User: The target is a MerR family transcriptional regulator from Pseudomonadota, possibly just one domain of it, and the binder is a nanobody.

Target sequence: MASYGIREIAREAGCNEQTVRWYEEQGLLPPVARTGGGQRRYSERHRQHLNFLRHARELGFSLDAIRELLTLYQAPDRACAAADEIAARQLGEVRRKIQRLQRLETELARMLAACEGGRIADCRVIETLADHSHAHCLSEDHAA

Starting nanobody: EVQLVESGGGLVQAGGSLRLSCVASGITFGDAATAWYRQPPGNERDWVATIEGGEITYADSVKGRFTVSRDNAKNTLYLQMNSLEPEDTATYYCWDSTTFIWGQGTLVTVSS

Here is the predicted structure of the unmutated complex.
């Protein structure tokens, strides 16, 4: 039966020790036993949880969404449409980010086209970044 | 809304006993892992005991003095604490693997 110390489990999970401790403090790990010397000992179950957490964080899920996904992970025979809804919400967020990045891509391309390779004093990129009088955005579409 | 609510904390003399309760609402404990933790003043939260599928495990520091039980009909987790020592002074938290959340905590103070 696999048994890991904190340095070992962090390495196996692809994160640092502080991250493992933070997940424990957030209640995202099963209970962690201690040795007679007081050292934390992690099991294969903890490694699986940490791997799940790492993947979910890489996909951008919030901690609340991750809590919901973990409950479904614990009950694989009772999988339900809730996981689909959680993923659909995340997909919607990703699509909105893509739209914002596409608008940014268009703006940068426009600024580069205006520069035409001149001196820095004549550079549109520098002028735009130096302009502190930017019109504020009142729309959620401009919040990034 | 899912909540875990701890109660039963208070001031008790060393050598005394106290029974803590954790009532879940919005979920059902069932056979899932549920646990007690404690956070002494100024220290990290530390594991106390777990019940999962009828199996109960305890931290070495509380073995023989503390007893965990669960009443699924009342959706309540209990911690019976006997032979209390000043070192048991802490805020006690309930944790549940069906939601991966903490309760709000209940303070236990053991005076000498």
């Amino acid at each position: 039966m696999a048994s890991y110390g904190i340095r070992e489990i962090a390495r196996e999970a692809g994160c640092n020790e502080q991250t493992v401790r933070w997940y424990e403090e957030q209640g995202l790990l099963p209970p962690v036993a201690r040795t007679g010397g007081g050292q934390r000992r992690y099991s294969e179950r903890h490694r699986q949880h940490l791997n799940f957490l790492r993947h979910a964080r890489e996909l951008g899920f919030s901690l609340d969404a991750i809590r919901e996904l973990l409950t479904l992970y614990q009950a694989p025979d009772r999988a339900c449409a809730a996981a689909d809804e959680i993923a659909a919400r995340q997909l919607g967020e990703v699509r909105r980010k893509i739209q914002r990045l596409q608008r940014l891509e268009t703006e940068l391309a426009r600024m580069l086209a205006a520069c035409e390779g001149g001196r820095i004093a004549d550079c549109r990129v520098i002028e735009t970044l130096a302009d502190h009088s930017h019109a504020h955005c009142l729309s959620e579409d401009h919040a990034a | 809304e899912v909540q875990l609510v701890e109660s039963g904390g208070g001031l008790v003399q060393a050598g005394g006993s106290l029974r803590l309760s954790c009532v879940a609402s919005g979920i059902t404990f069932g056979d899932a892992a549920t646990a007690w933790y404690r956070q002494p003043p100024g220290n990290e939260r530390d594991w106390v005991a777990t019940i999962e599928g009828g199996e109960i495990t305890y931290a070495d520091s509380v073995k023989g003095r503390f007893t965990v039980s669960r009443d699924n009909a009342k959706n309540t987790l209990y911690l019976q604490m006997n032979s209390l020592e000043p070192e048991d002074t802490a805020t006690y938290y309930c944790w549940d693997s069906t939601t991966f959340i903490w309760g709000q905590g209940t303070l236990v103070t053991v005076s000498s």

Where is the site?

Model: It spans the target's loop from G27 to V32, strand residues R34 and R40, and helical residues including R21, E25, R45, H49, R67, L70, T71 and Q74. Both chains are numbered sequentially, without an antibody numbering scheme. Every structure and binding verdict here comes from computation, with no experimental measurement behind it.

At the start, the nanobody's E44, D46 and E52 form salt bridges with target arginines, while its own R45 pairs with target E25. Its W47, T50, W95 and W102 lie along the loop, and F100 rests against target L28, H49, L70 and Q74.

User: Call the best design so far the template, with every mutation made in the nanobody. What does T99Y do?

Model: Predicted binding is unchanged, so the template stays. In CDR3, T99 only grazes target R67 and T71. Tyrosine settles against T71, but that added contact apparently counts for little.

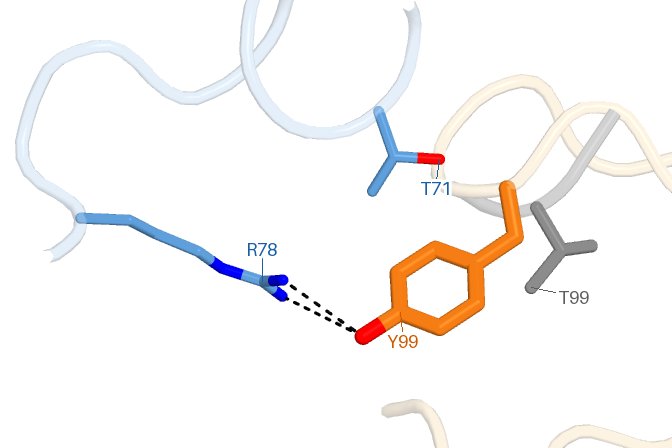
T99Y is shown near target T71 and R78, with the old side chain in gray, the new one in orange and target residues in blue. Each close-up shows one of several predicted models, with close polar atoms joined by dashes; the discussion ignores those that don't recur across predictions.

User: What about E52R, S97R and I101L together?

Model: This variant is predicted to bind far more weakly and is set aside. In the template, E52 in CDR2 forms a salt bridge with target R45, while S97 and I101 in CDR3 brush target Q74 and R67. The variant has no reliable placement. Swapping an attractive charge for a repulsive one is a plausible cause, though the mutations cannot be separated.

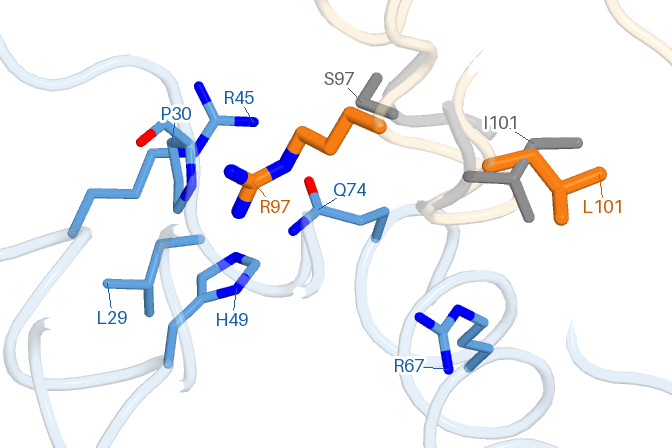
S97R and I101L are overlaid on the template's pose near target P30, R45, R67 and Q74.

User: And A35V, E52F and S97F?

Model: They are expected to hurt badly and are dropped. A35 in CDR1 lies just within reach of target P31, and no dependable arrangement emerges for the variant. Phenylalanine cannot form the salt bridge at 52, and the larger side chains at 35 and 97 may add crowding.

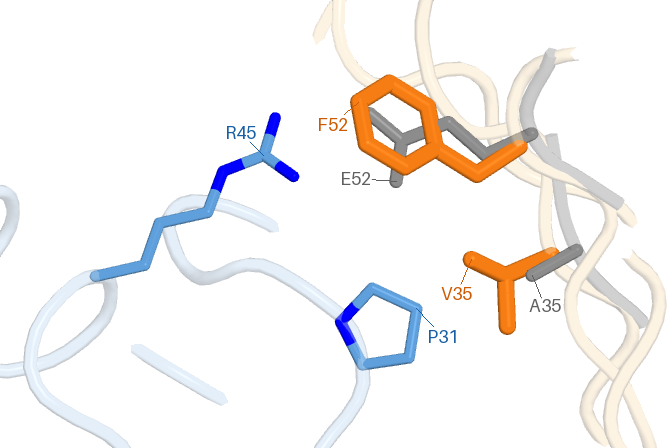
E52F and A35V are superimposed on the template's pose beside target P31 and R45.

User: How do E52S, T99N and F100Q fare?

Model: The variant is far inferior by the score, so the template holds. Its position on the target is uncertain. Serine removes the charge at 52, and glutamine replaces a ring that fits against target L28 and L70. Either loss could matter, and the part played by T99N is unknown.

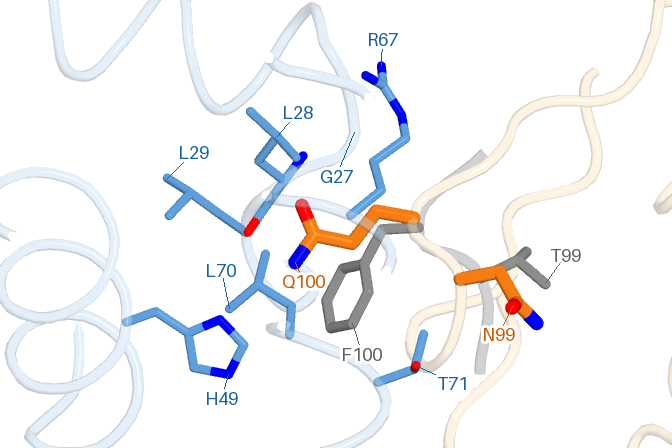
F100Q and T99N are laid onto the template's pose near target L28, H49, R67, L70 and T71.

User: What happens with T98F, T99V and F100Y?

Model: Predicted binding is reduced, and none is kept. T98 and T99 in CDR3 only skim target T71, whereas F100 has close neighbors. With no trustworthy pose, the cause is open: a hydroxyl at 100 may suit the leucines poorly, or the new ring at 98 may disturb CDR3.

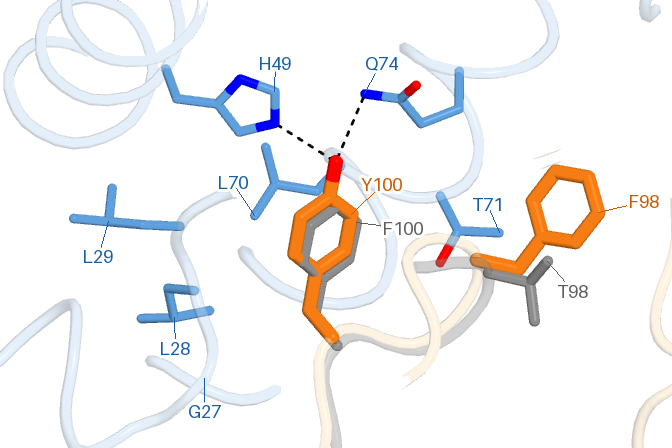
F100Y and T98F appear with target L28, H49, L70, T71 and Q74.

User: Suppose A35V, E52R and T99V are combined.

Model: That is expected to hurt greatly, and the template remains. Again the complex is poorly defined. Every variant so far that removes the acid facing target R45 fares very badly, which points to E52, although each carries other mutations too.

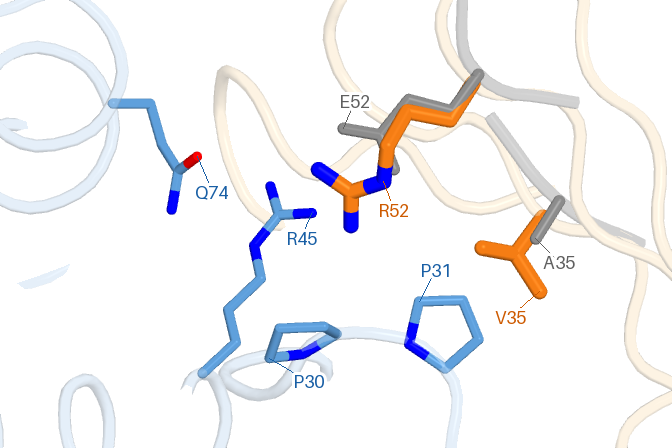
E52R and A35V are overlaid on the template's pose near target P30, P31, R45 and Q74.

User: What does S97N do alone?

Model: It is predicted to bind more weakly and is discarded. Serine makes only glancing contact with target Q74, yet asparagine leaves the nanobody without a clear placement. That light contact does not explain the result; perhaps a small residue is needed for space or for the shape of CDR3.

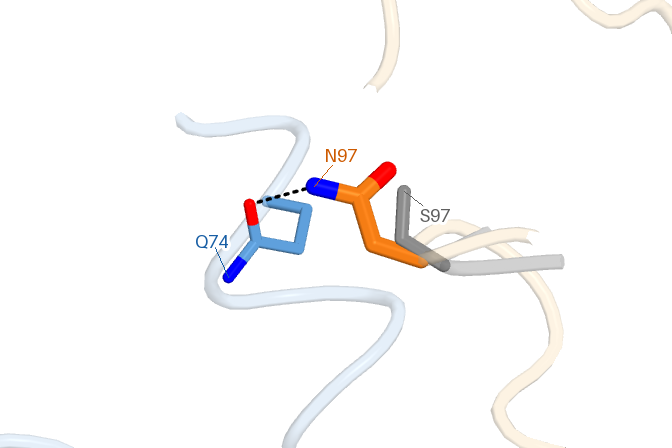
S97N is shown beside target Q74.

User: And W95Q?

Model: Predicted binding is sharply reduced, so tryptophan stays. This CDR3 residue covers target G27, L29, P30 and P31 and hydrogen bonds to the G27 backbone. The glutamine variant has no convincing pose. Glutamine can donate a hydrogen bond too, so the likelier loss is the broad ring against the prolines.

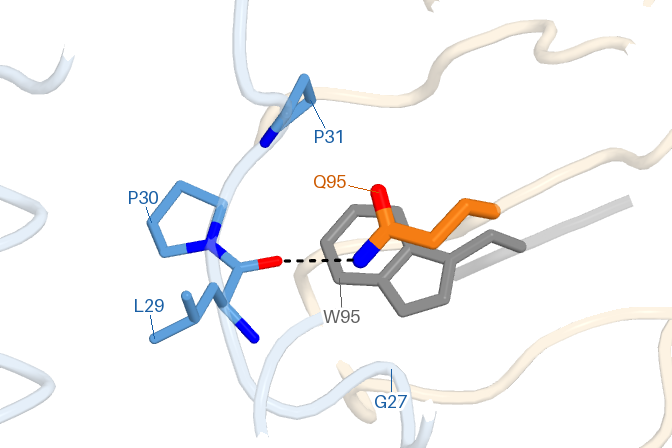
W95Q is shown with target G27, L29, P30 and P31.

User: What about T34S, T50I and T99Y?

Model: This variant is superior by the score and becomes the template, carrying all three. Position 34 in CDR1 has no lasting target contact either way, and Y99 only grazes target R67 and T71. In CDR2, I50 lies against target P31 as threonine does, but with a wholly nonpolar side chain.

In the framework, E44 gains a salt bridge to target R34, and W47 gains a hydrogen bond to the target's V32 backbone while leaving target A33. W95 loses its close fit against target G27. A better hydrophobic match at 50 is plausible, but no variant isolates it.

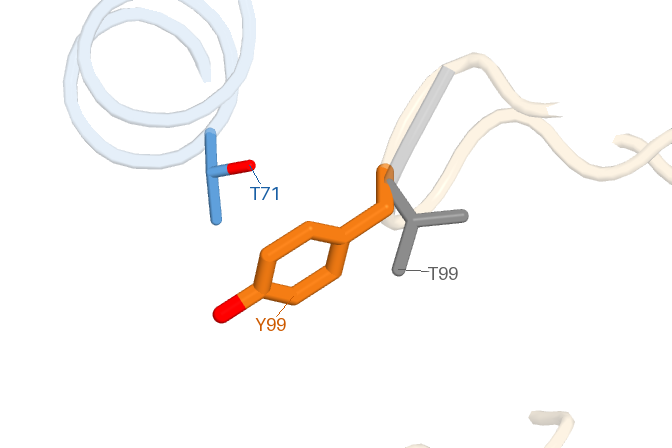
T99Y is shown next to target T71.

User: How does I101E fare?

Model: It is expected to hurt severely and is not adopted. I101 sits at the edge of target R67, so an acid might seem a natural partner, but the variant cannot be placed reliably. Perhaps the spot is too confined for a charged group that needs water around it.

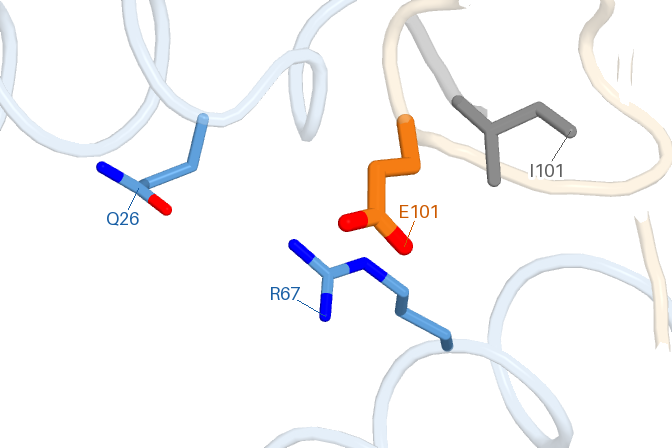
I101E appears with target Q26 and R67.

User: And Y99I?

Model: Predicted binding is about the same, and tyrosine is retained. Isoleucine keeps a faint contact with target T71 and loses the one with R67, which the nanobody's I101 now leans against. Position 99 seems tolerant of quite different shapes.

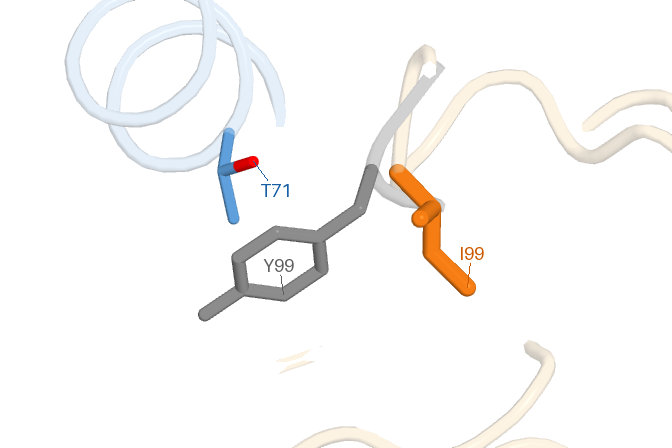
Y99I is shown beside target T71.

User: What does S97R do by itself?

Model: The variant is predicted to bind much more weakly and is dropped. Serine's slight contact with target Q74 gives way to an ill-defined complex. As with asparagine, size may be the trouble, here compounded by a positive charge near target R45. So the earlier variant containing both S97R and E52R cannot be blamed on position 52 alone.

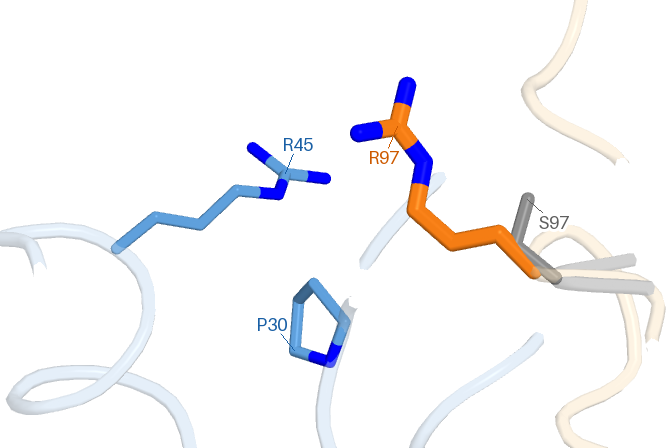
S97R is shown with target P30 and R45.

User: What about I101G?

Model: Predicted binding is improved, and G101 joins the template. Where isoleucine brushes only target R67, glycine lightly meets Q26, G27 and R67, and the nanobody's W95 regains its fit against target G27. Removing the side chain may let CDR3 settle closer to the loop, which would also fit the poor result with glutamate.

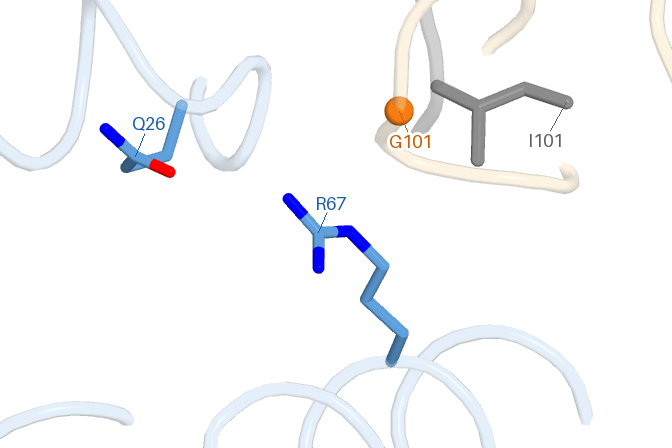
I101G is shown near target Q26 and R67.

User: And A33E?

Model: It is level with the template by the score and is not carried forward. Alanine at this CDR1 position has no consistent target contact, while glutamate lies against target P31 and forms a salt bridge with target R45. Those contacts bring no net predicted gain, possibly because E52 already pairs with that arginine.

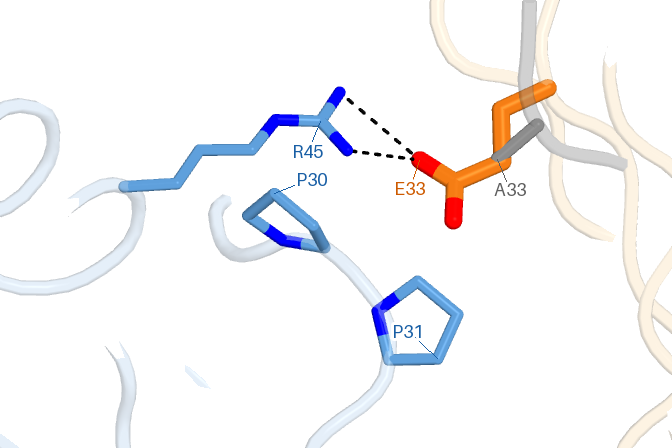
A33E appears with target P30, P31 and R45.

User: How does I50K do?

Model: It is expected to hurt considerably, so I50 remains. Lysine still lies against target P31, but the salt bridge from E52 to target R45 disappears, and the nanobody's D46 comes near the like-charged target E24. A positive charge here seems to upset the surrounding charge pairs.

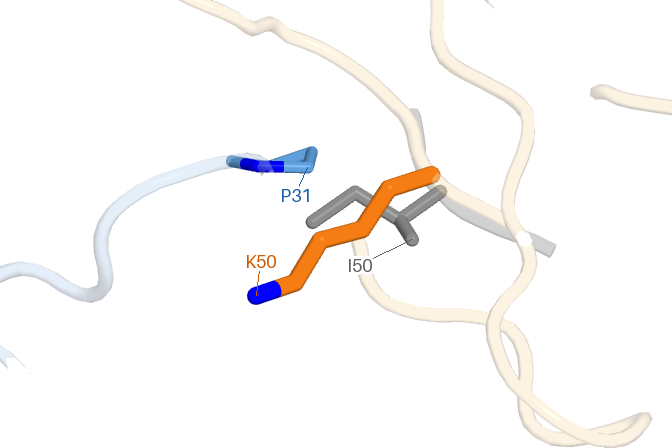
I50K is shown beside target P31.

User: What does W95Q do on the present template?

Model: Predicted binding is again greatly reduced, and W95 is kept. Glutamine touches target P31 and hydrogen bonds to the L29 backbone, giving up tryptophan's contacts with G27 and P30. The nanobody's A33 and A35 move against target P31, while W47 shifts from target P31 and V32 to R34, and E44 loses its salt bridge to target R40. The ring appears to hold the wider interface in register.

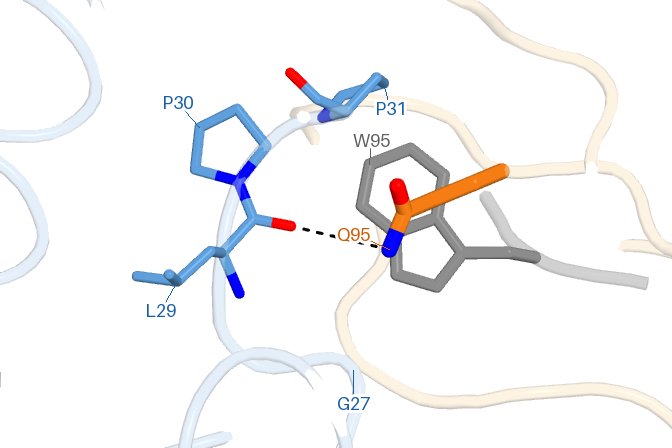
W95Q appears alongside target G27, L29, P30 and P31.

User: What about E52K, S97G and T98S?

Model: The variant is much inferior by the score and is set aside. G97 and S98 keep the light contacts with target Q74 and T71, but K52 puts a positive charge beside target R45 in place of the salt bridge. W95 also loosens against target G27. Charge repulsion is the most evident explanation, though it is not tested alone.

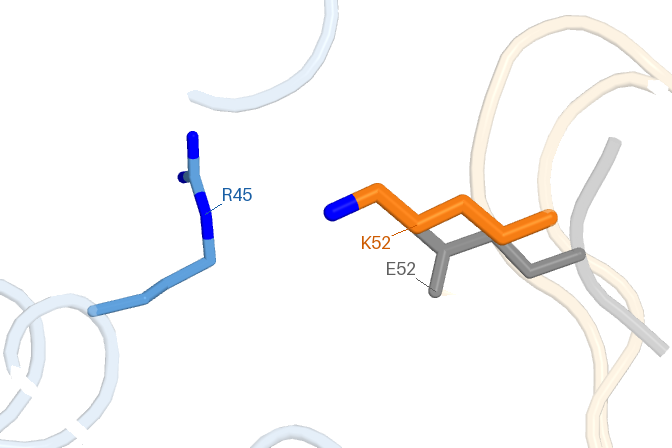
E52K is shown next to target R45.

User: And T98N?

Model: This variant is predicted to bind more tightly and becomes the template. Threonine and asparagine both merely skim target T71, so the contacts do not explain the gain. Asparagine adopts turn conformations more readily than branched threonine, which might suit CDR3.

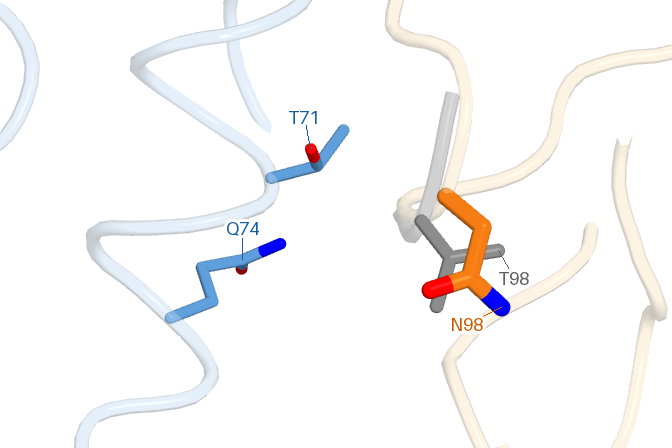
T98N is shown with target T71 and Q74.

User: Which design is best overall?

Model: The one carrying T34S, T50I, T98N, T99Y and I101G. It is far superior to the start by the score, although its modelled interface is only moderately certain.

Final nanobody: EVQLVESGGGLVQAGGSLRLSCVASGITFGDAASAWYRQPPGNERDWVAIIEGGEITYADSVKGRFTVSRDNAKNTLYLQMNSLEPEDTATYYCWDSNYFGWGQGTLVTVSS

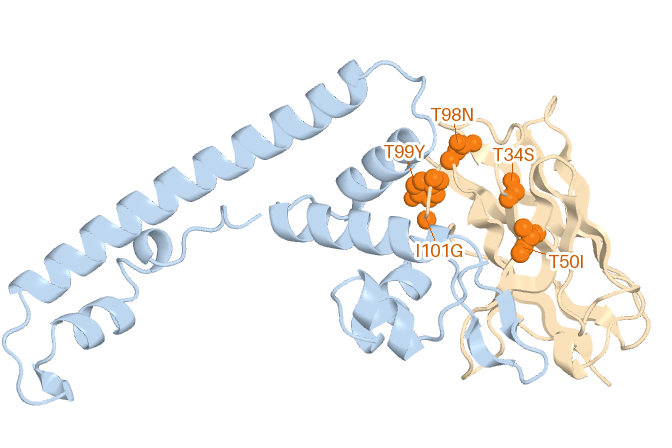
The whole final complex is shown with the target in pale blue, the nanobody in pale orange and side chains that differ from the start as orange spheres.

User: So what does this target want from a binder?

Model: The predictions favor aromatic and nonpolar side chains along its loop, with acids facing the nearby arginines. The clearest case is the nanobody's W95, which covers target G27, P30 and P31 and hydrogen bonds to the backbone. W47 and I50 also meet target P31, W102 lies against target Q26 and G27, and F100 nestles among target L28, H49, L70, T71 and Q74. The nanobody's E52 pairs with target R45, E44 with R21 and R40, and D46 with R34. Support for E52 and F100 comes from combined mutations, while E44, D46, W47 and W102 are never varied.

Within CDR3, the predictions favor serine at 97, asparagine at 98 and glycine at 101, while 99 accepts tyrosine, isoleucine or threonine. They disfavor glutamine in place of W95, larger side chains at 97, glutamate at 101, and positive charge at 50 or, probably, 52.